Side-chain swaps in a nanobody against a GNAT family acetyltransferase

The target is a GNAT family N-acetyltransferase from Alphaproteobacteria.

Target sequence: MTPSSDDTTNQGASNQADGNADTGREVSDAYIQPAGRLDAPVIAALQNDVFPAEPWSESDVASLIQGPGAIAFLANGRDFGEVMPLGFVLARVAADEAEILTLGVLEDVRRKGLGRRLVESVADKARAQGAQRLHLEVAARNTAARDLYANRQFTEVGRRQNYYDDHGDGPDDAILLSRDLR

Starting nanobody, numbered sequentially along the chain: QVQLVETGGGLVQAGGSLRLSCAASGSISRVVRMGWFRQAPGKEREFVATIRRRSGLAYYADSVKGRFTISRDNGKNMVYLQMHSLKPEDTAIYYCAAFALRSDSSGDVTEYWGQGTQVTVSS

The two are predicted to dock like this:
Amino acid sequence: MTPSSDDTTNQGASNQADGNADTGREVSDAYIQPAGRLDAPVIAALQNDVFPAEPWSESDVASLIQGPGAIAFLANGRDFGEVMPLGFVLARVAADEAEILTLGVLEDVRRKGLGRRLVESVADKARAQGAQRLHLEVAARNTAARDLYANRQFTEVGRRQNYYDDHGDGPDDAILLSRDLR
Amino acid sequence: QVQLVETGGGLVQAGGSLRLSCAASGSISRVVRMGWFRQAPGKEREFVATIRRRSGLAYYADSVKGRFTISRDNGKNMVYLQMHSLKPEDTAIYYCAAFALRSDSSGDVTEYWGQGTQVTVSS
């Protein structure tokens, strides 16, 4: 039994997908690139911006990126002529299973396809590393994210009642989603 | 609606320092990012610095990196631009900007601009 799957981000395992119901729009000049330990400060800042109730330290992010089976990507784009990070994903492969630990897209660039591209980048990398399935959790009330993942070949495989803390609308369930990578 | 008022501009000798302030008021709950832009006579407005309201993540134009610092005070709804090692090339009208999410859930932002404050750097 490996404790590594839930030792770093039990509140941060939630997935705040970009809510991209309009899958036909793309951010101009945006691209996805692999991320390494030197990107940990940027990823921590993005995590704290997107998930302010679930902040991560730079050192925790660096440890996750350097851990066995780690997969990390940044979504970068241009804003006022400058390249800026717009989103991120952290995932981990263990044996034949992969798990998205966190995925976030900044609020002012959501619904423009970045979340989908981050998911597909993880799926491709995880498959290349031998993973046969890709898992994630998402809040039940996050219908836009659930629709995104359903369109990305994810299916519901479980539910945890009252998993997420009450942020004004009462507790929320976690929906466990899985995608076959084979 | 967001209103922005800049203060702190003025005349300064090269090598000197200035601190610009921007006071934001109105419907600011949807503002996700604020920043500073500048426009010299006969030139297009150019990006100087931006800061994300929630996280404080800041980005700078290459021409000002290491000399300028953007910061915010969310309790006072203020954004600041601390400028050091000023050069004659920094002479411009400096504008504060705020970027607010639209209420229609489109993901697009509405841009709000201040009236600007003049910074003049003498050689």
């Amino acid at each position: 039994m490996t404790p590594s799957s839930d030792d770093t981000t039990n509140q941060g395992a939630s997935n705040q997908a970009d809510g991209n119901a309009d899958t036909g729009r793309e951010v101009s000049d945006a691209y996805i690139q692999p991320a390494g330990r030197l990107d940990a400060p940027v990823i921590a800042a993005l995590q704290n911006d997107v998930f302010p109730a679930e902040p991560w330290s730079e050192s925790d992010v660096a440890s996750l990126i350097q851990g066995p089976g780690a997969i990390a990507f940044l979504a970068n784009g241009r804003d006022f002529g400058e390249v800026m990070p717009l989103g991120f994903v952290l995932a981990r492969v263990a044996a034949d299973e992969a798990e998205i630990l966190t995925l976030g897209v900044l609020e002012d660039v959501r619904r423009k396809g970045l979340g989908r591209r981050l998911v597909e980048s993880v799926a491709d990398k995880a498959r290349a590393q031998g993973a046969q399935r890709l898992h994630l959790e998402v809040a039940a009330r996050n219908t836009a994210a659930r629709d995104l993942y359903a369109n990305r070949q994810f299916t519901e495989v479980g539910r945890r009642q009252n998993y997420y803390d009450d942020h004004g609308d009462g507790p929320d369930d976690a929906i466990l989603l899985s995608r076959d990578l084979r | 609606q967001v209103q922005l008022v800049e203060t702190g501009g003025g005349l300064v000798q090269a090598g000197g320092s200035l601190r610009l302030s921007c006071a934001a008021s109105g419907s600011i709950s949807r503002v996700v990012r604020m920043g500073w832009f500048r426009q010299a006579p006969g030139k297009e407005r150019e990006f100087v610095a931006t800061i994300r309201r929630r996280s404080g993540l800041a980005y700078y134009a290459d021409s000002v990196k290491g000399r300028f610092t953007i910061s915010r005070d969310n309790g006072k709804n203020m954004v600041y631009l601390q400028m050091h090692s000023l050069k004659p090339e920094d002479t411009a009208i400096y504008y504060c900007a705020a970027f607010a999410l639209r209420s229609d859930s489109s993901g697009d932002v509405t841009e709000y601009w201040g009236q600007g404050t003049q910074v003049t750097v003498s050689s």

Every structure and outcome described here is a computational prediction, not a measurement.

1. Q: What does V109T in the binder's CDR3 do?

A: Computed binding is essentially unchanged, and the starting design stays. Valine rests against target D108, while the similarly sized but polar threonine only grazes it in a shifted pose. That contact seems to matter little.

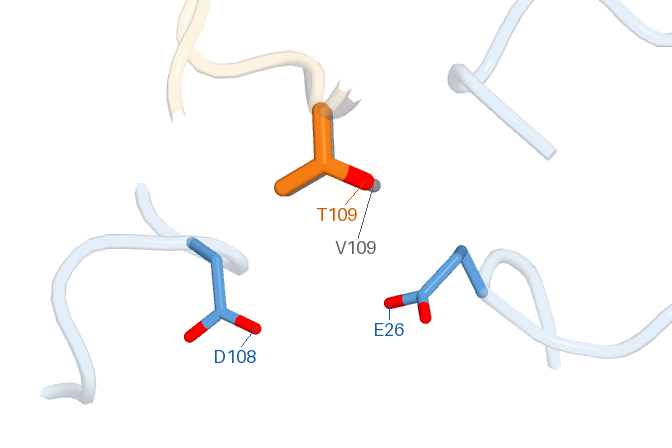
V109T near target E26 and D108, with the old side chain gray, the new one orange and target residues blue. Only one of the repeated predictions is pictured each time, with dashes for its possible hydrogen bonds; a bond that most other predictions lack is treated as absent in the text.

2. Q: How does the binder fare with R52S, L101K, D108K and V109I?

A: Computed binding goes down sharply, so the swaps are dropped. No reliable pose emerges. In the starting design, R52 of CDR2 forms salt bridges with target D49 and D108, which a short, neutral serine cannot replace. That is a plausible cause, though the three CDR3 swaps may contribute.

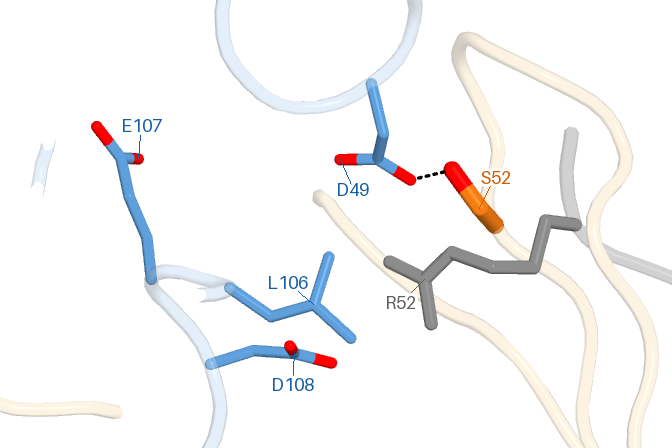
R52S with target D49, L106, E107 and D108.

3. Q: What follows from R33P, R54H, L57I and D108Y in the binder?

A: This design is far inferior by the score and is set aside. Its placement on the target is uncertain. The swaps remove R33, which pairs with target D79 and D108, and R54, which pairs with target E107. Losing positive charge against this acidic surface probably hurts, but no single swap can be blamed.

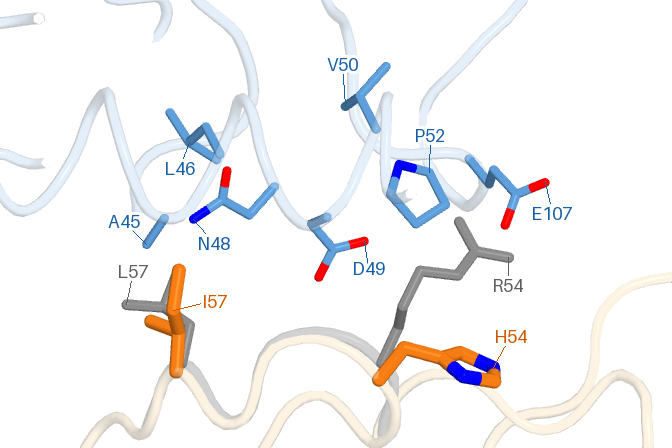
R54H and L57I overlaid near target A45, L46, D49, P52 and E107.

4. Q: What happens with binder swaps R52N and G107E?

A: The pair is predicted to diminish binding greatly and is not kept. Again there is no dependable pose. Asparagine cannot make R52's salt bridges, and the new CDR3 glutamate puts negative charge where glycine lay near target E107 and D108. Either could be responsible.

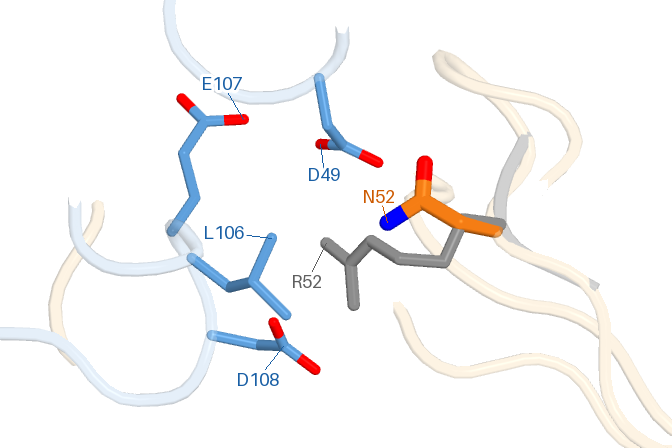
R52N overlaid near target D49, L106, E107 and D108.

5. Q: What is the effect of R54Y alone, in CDR2?

A: The modelled interface deteriorates badly, and R54 stays. The binder adopts a different pose, with tyrosine against target N48, D49 and P52. A backbone hydrogen bond with D49 is still present, but the salt bridge to target E107 is gone. Aromatic contact appears a poor substitute for arginine's charge here.

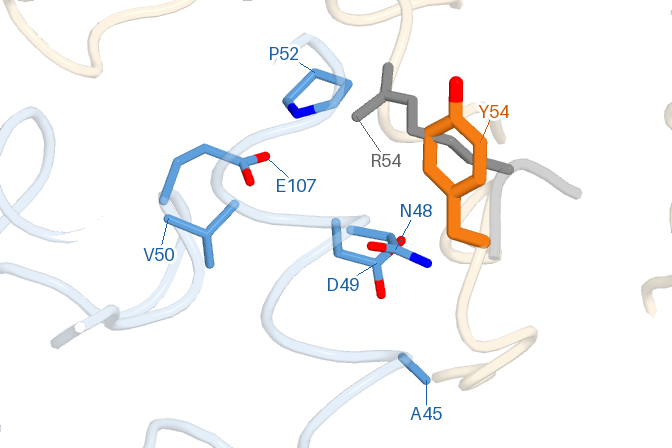
R54Y with target N48, D49, P52 and E107.

6. Q: How do Y59W in CDR2 and S105G in CDR3 compare with the start?

A: Computed binding goes up, making this the best design so far. In a shifted pose, tryptophan keeps tyrosine's contacts with target M84 and P85 and adds a hydrogen bond to the target V83 backbone. Position 105 only brushes target R111 either way. The contacts point toward tryptophan, although the swaps are not tested separately.

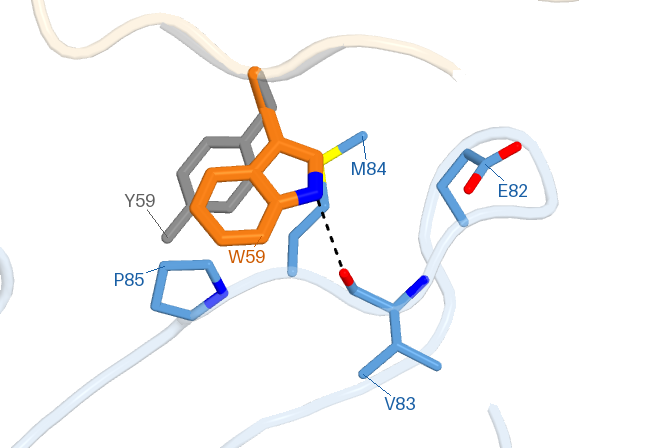
Y59W with target E82, V83, M84 and P85.

7. Q: What does F99K in CDR3 do to this design?

A: It is predicted to boost binding and is carried forward. Phenylalanine lies against target R25 and F80. Lysine still touches F80 and also forms salt bridges with target D79 and D108, so its long chain and charged tip both seem suited to this spot. As the pose shifts, binder R54 trades target E107 for D49, and binder R33 is no longer near the like-charged target R25.

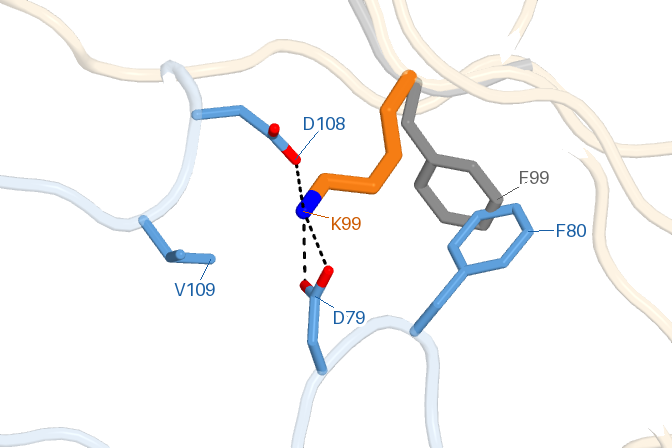
F99K with target D79, F80, D108 and V109.

8. Q: How does S55N in CDR2 turn out?

A: It is inferior by the score, so serine remains. Serine sits against target D49 and hydrogen-bonds to it, whereas asparagine bonds to the target A45 backbone. Binder R52 also loses its packing against D49, though R54 gains some. The smaller side chain probably fits better among the residues surrounding this aspartate.

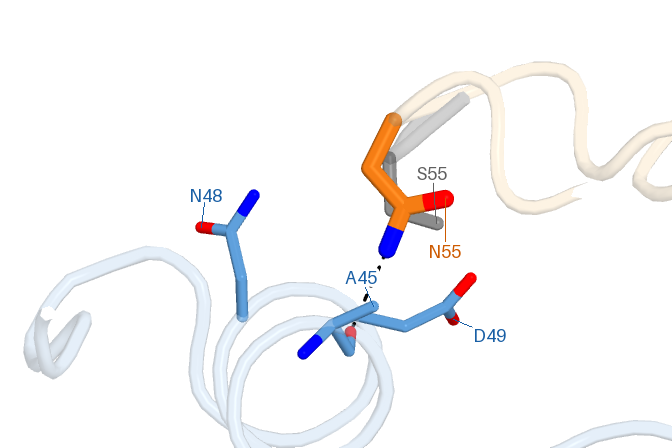
S55N with target A45, N48 and D49.

9. Q: What comes of R33Y in CDR1 with L101N in CDR3?

A: Computed binding goes down steeply, and neither swap is kept. Tyrosine touches target F80 and M84 but lacks R33's salt bridge to D79. Asparagine gives up most of leucine's contact with target E107 and D108. The pose shifts, and binder K99 loses its salt bridge to target D108. These losses likely add up, in unknown shares.

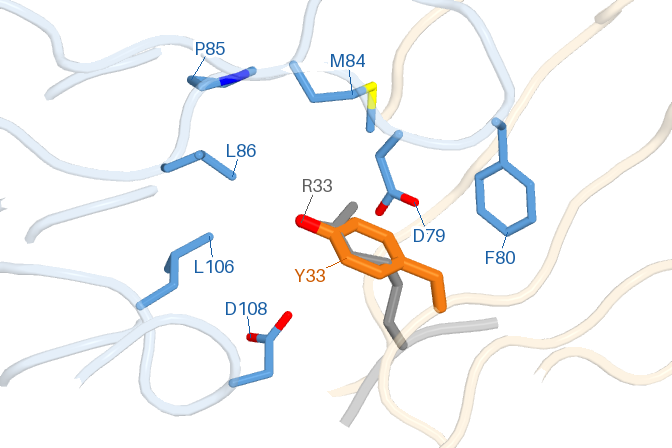
R33Y with target D79, F80, M84 and D108.

10. Q: What about L57E in CDR2?

A: The modelled interface deteriorates severely, so the swap is rejected. Leucine covers A45 and L46 on a target helix, while glutamate reaches only A45. Binder R54 switches from target D49 back to E107. A carboxylate is probably ill suited to a nonpolar patch so near the acidic D49.

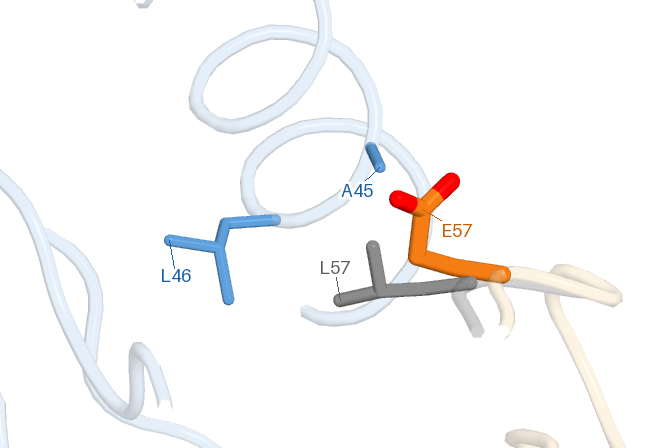
L57E with target A45 and L46.

11. Q: What does L101K do on its own?

A: It is predicted to diminish binding, and leucine stays. Lysine forms a salt bridge with target E107 but gives up leucine's contact with target D108. Binder K99 loses its bridge to that aspartate, which R33 takes up, and binder L57 loses target L46. A new charge pair apparently does not make up for disturbing the existing contacts.

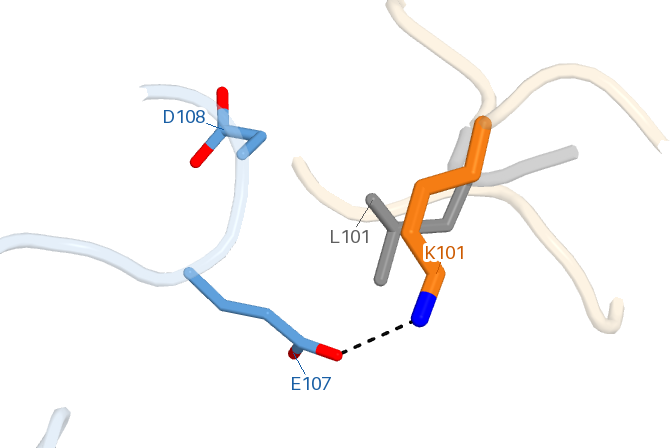
L101K with target E107 and D108.

12. Q: How do T50I, R54F, K99R and G107A perform together in the binder?

A: Computed binding goes down, and the set is discarded. Arginine preserves lysine's salt bridges to target D79 and D108, but positions 50 and 99 both lose target F80 as the pose shifts. Phenylalanine makes no lasting contact where R54 held target D49 and P52, and position 107 stays marginal. Losing R54 fits the result of design 5, though the F80 losses may also count.

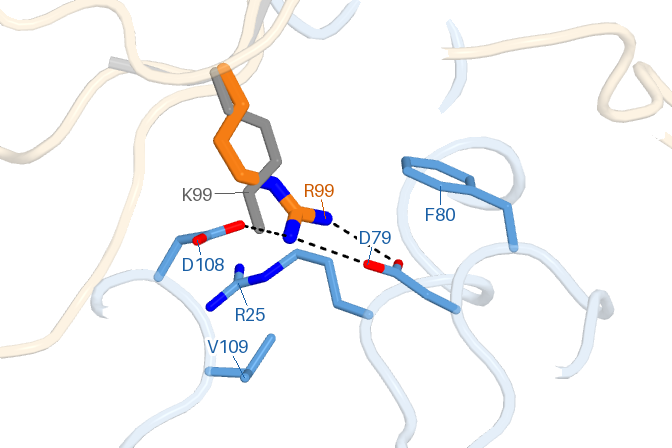
K99R with target R25, D79, F80 and D108.

13. Q: What is the result of S55D and L57N in CDR2?

A: The design is far inferior by the score and goes no further. With no trustworthy pose, explanations rest on the earlier contacts. Aspartate would put negative charge beside target D49, and asparagine would put a polar group against target A45 and L46. Both look like mismatches.

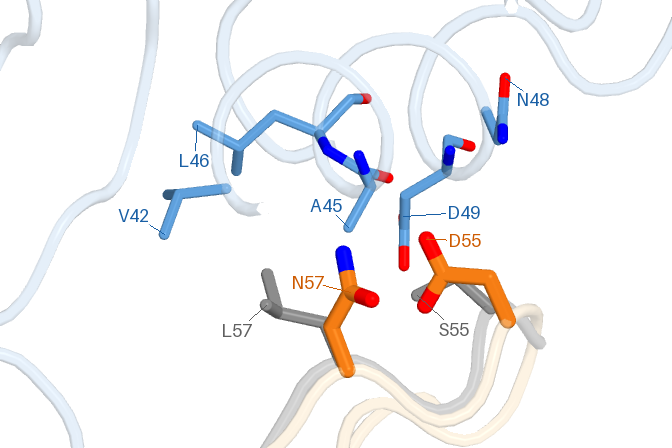
S55D and L57N overlaid near target A45, L46 and D49.

14. Q: How does the binder respond to A97F and K99I in CDR3?

A: The modelled interface deteriorates, so A97 and K99 remain. Both new side chains touch target F80, as the old ones do, but isoleucine cannot form salt bridges with target D79 and D108. In the shifted pose, binder R33 picks up target D108, while R54 loses its bridge to target D49. Nonpolar bulk here seems not to replace the charge.

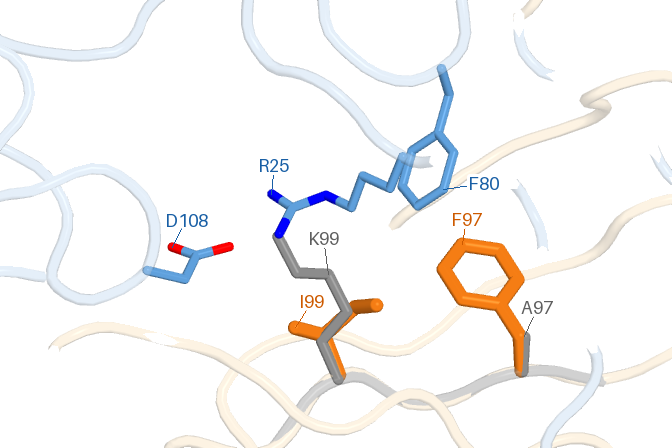
A97F and K99I with target R25, F80 and D108.

15. Q: What happens with L57F in CDR2, plus V109T, T110I and E111D in CDR3?

A: The modelled interface improves, and all four swaps join the best design so far. Phenylalanine extends leucine's coverage of target A45 and L46 to V42. Isoleucine reaches target F80, where threonine had no stable contact, and framework F47 regains F80 too. Binder T109 and D111 make no persistent contact. Broader hydrophobic contact is the likely benefit, but it cannot be assigned to one swap.

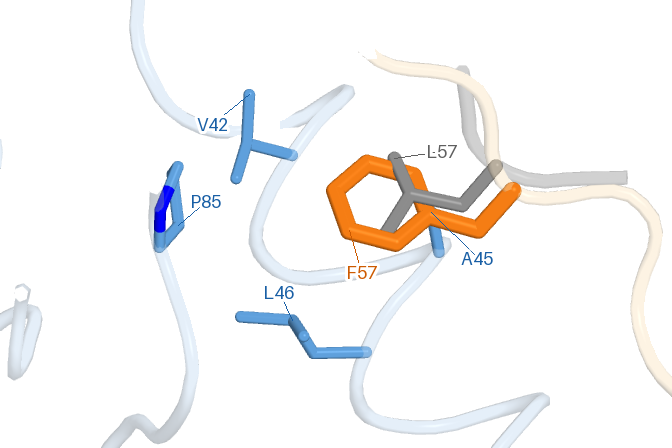
L57F with target V42, A45, L46 and P85.

16. Q: What do binder swaps F57L, W59Y, K99F and I110T do?

A: Computed binding goes down heavily, and none is adopted. All four restore starting residues, and the pose shifts. Leucine touches only target A45, phenylalanine lacks the salt bridges to target D79 and D108, and threonine leaves target F80. Tyrosine still meets target M84 and P85. The result supports the replaced residues as a group.

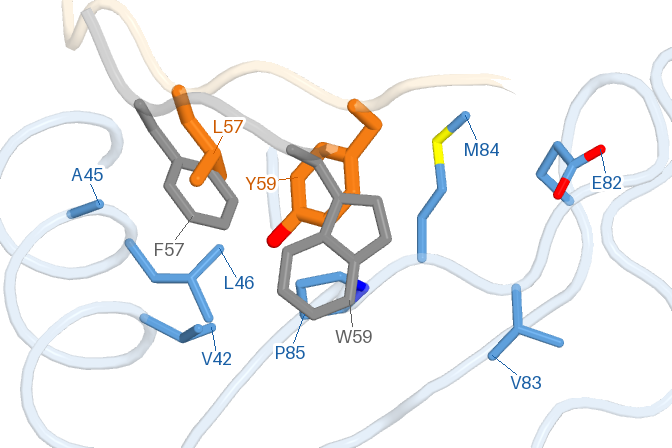
F57L and W59Y with target V42, A45, L46, M84 and P85.

17. Q: How does G35Y in CDR1 fare with L101K, G105W and I110K in CDR3?

A: The combination is predicted to diminish binding substantially and is dropped. Tyrosine gains contact with target F80 and a hydrogen bond to D79, K101 again pairs with target E107, and W105 only skims target R111. However, the pose shifts, and binder positions 33, 47, 50 and 110 all lose F80. Tyrosine may crowd the space that glycine leaves open, though its effect is not isolated.

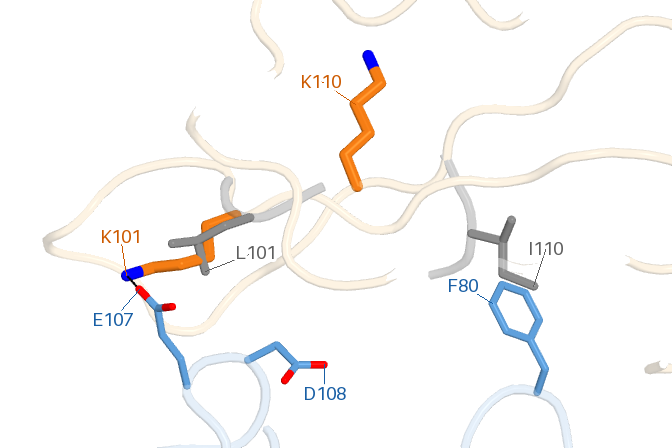
L101K and I110K with target F80, E107 and D108.

Design 15 is the best overall, far superior to the start by the score and with a confidently predicted interface. It carries L57F, Y59W, F99K, S105G, V109T, T110I and E111D.

Final sequence: QVQLVETGGGLVQAGGSLRLSCAASGSISRVVRMGWFRQAPGKEREFVATIRRRSGFAWYADSVKGRFTISRDNGKNMVYLQMHSLKPEDTAIYYCAAKALRSDGSGDTIDYWGQGTQVTVSS

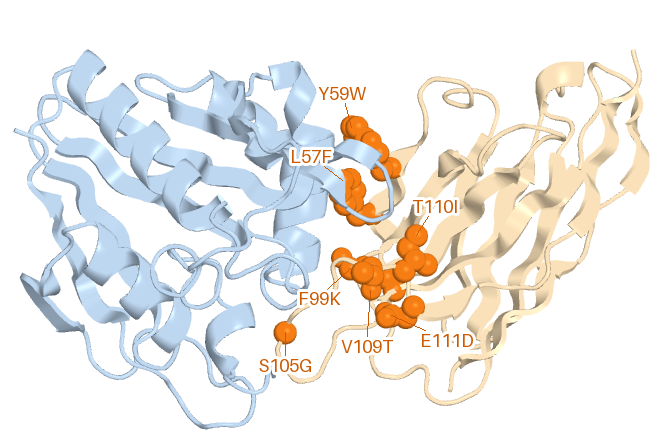
The final complex, with the target pale blue, the binder pale orange and side chains that differ from the start as orange spheres.

The predictions favor positive charge at specific places facing the target's aspartates. Binder R33 pairs with D79, R52 with D49 and D108, R54 with D49, and K99 with D79 and D108. Single swaps support R54 and K99 directly, while the evidence for R33 and R52 comes from combined swaps. They also favor a small hydrogen-bonding serine at binder position 55 and leucine at 101.

Elsewhere the predictions favor hydrophobic coverage: binder F57 on target V42, A45 and L46, and binder W59 on target M84 and P85. Target F80 is surrounded by binder R33, F37, F47, T50, A97, K99 and I110. The changes to avoid are removing the paired positive charges, placing acidic or polar residues at 57, adding lysine at 101 just because target acids are nearby and, more tentatively, adding bulk that displaces the residues around target F80.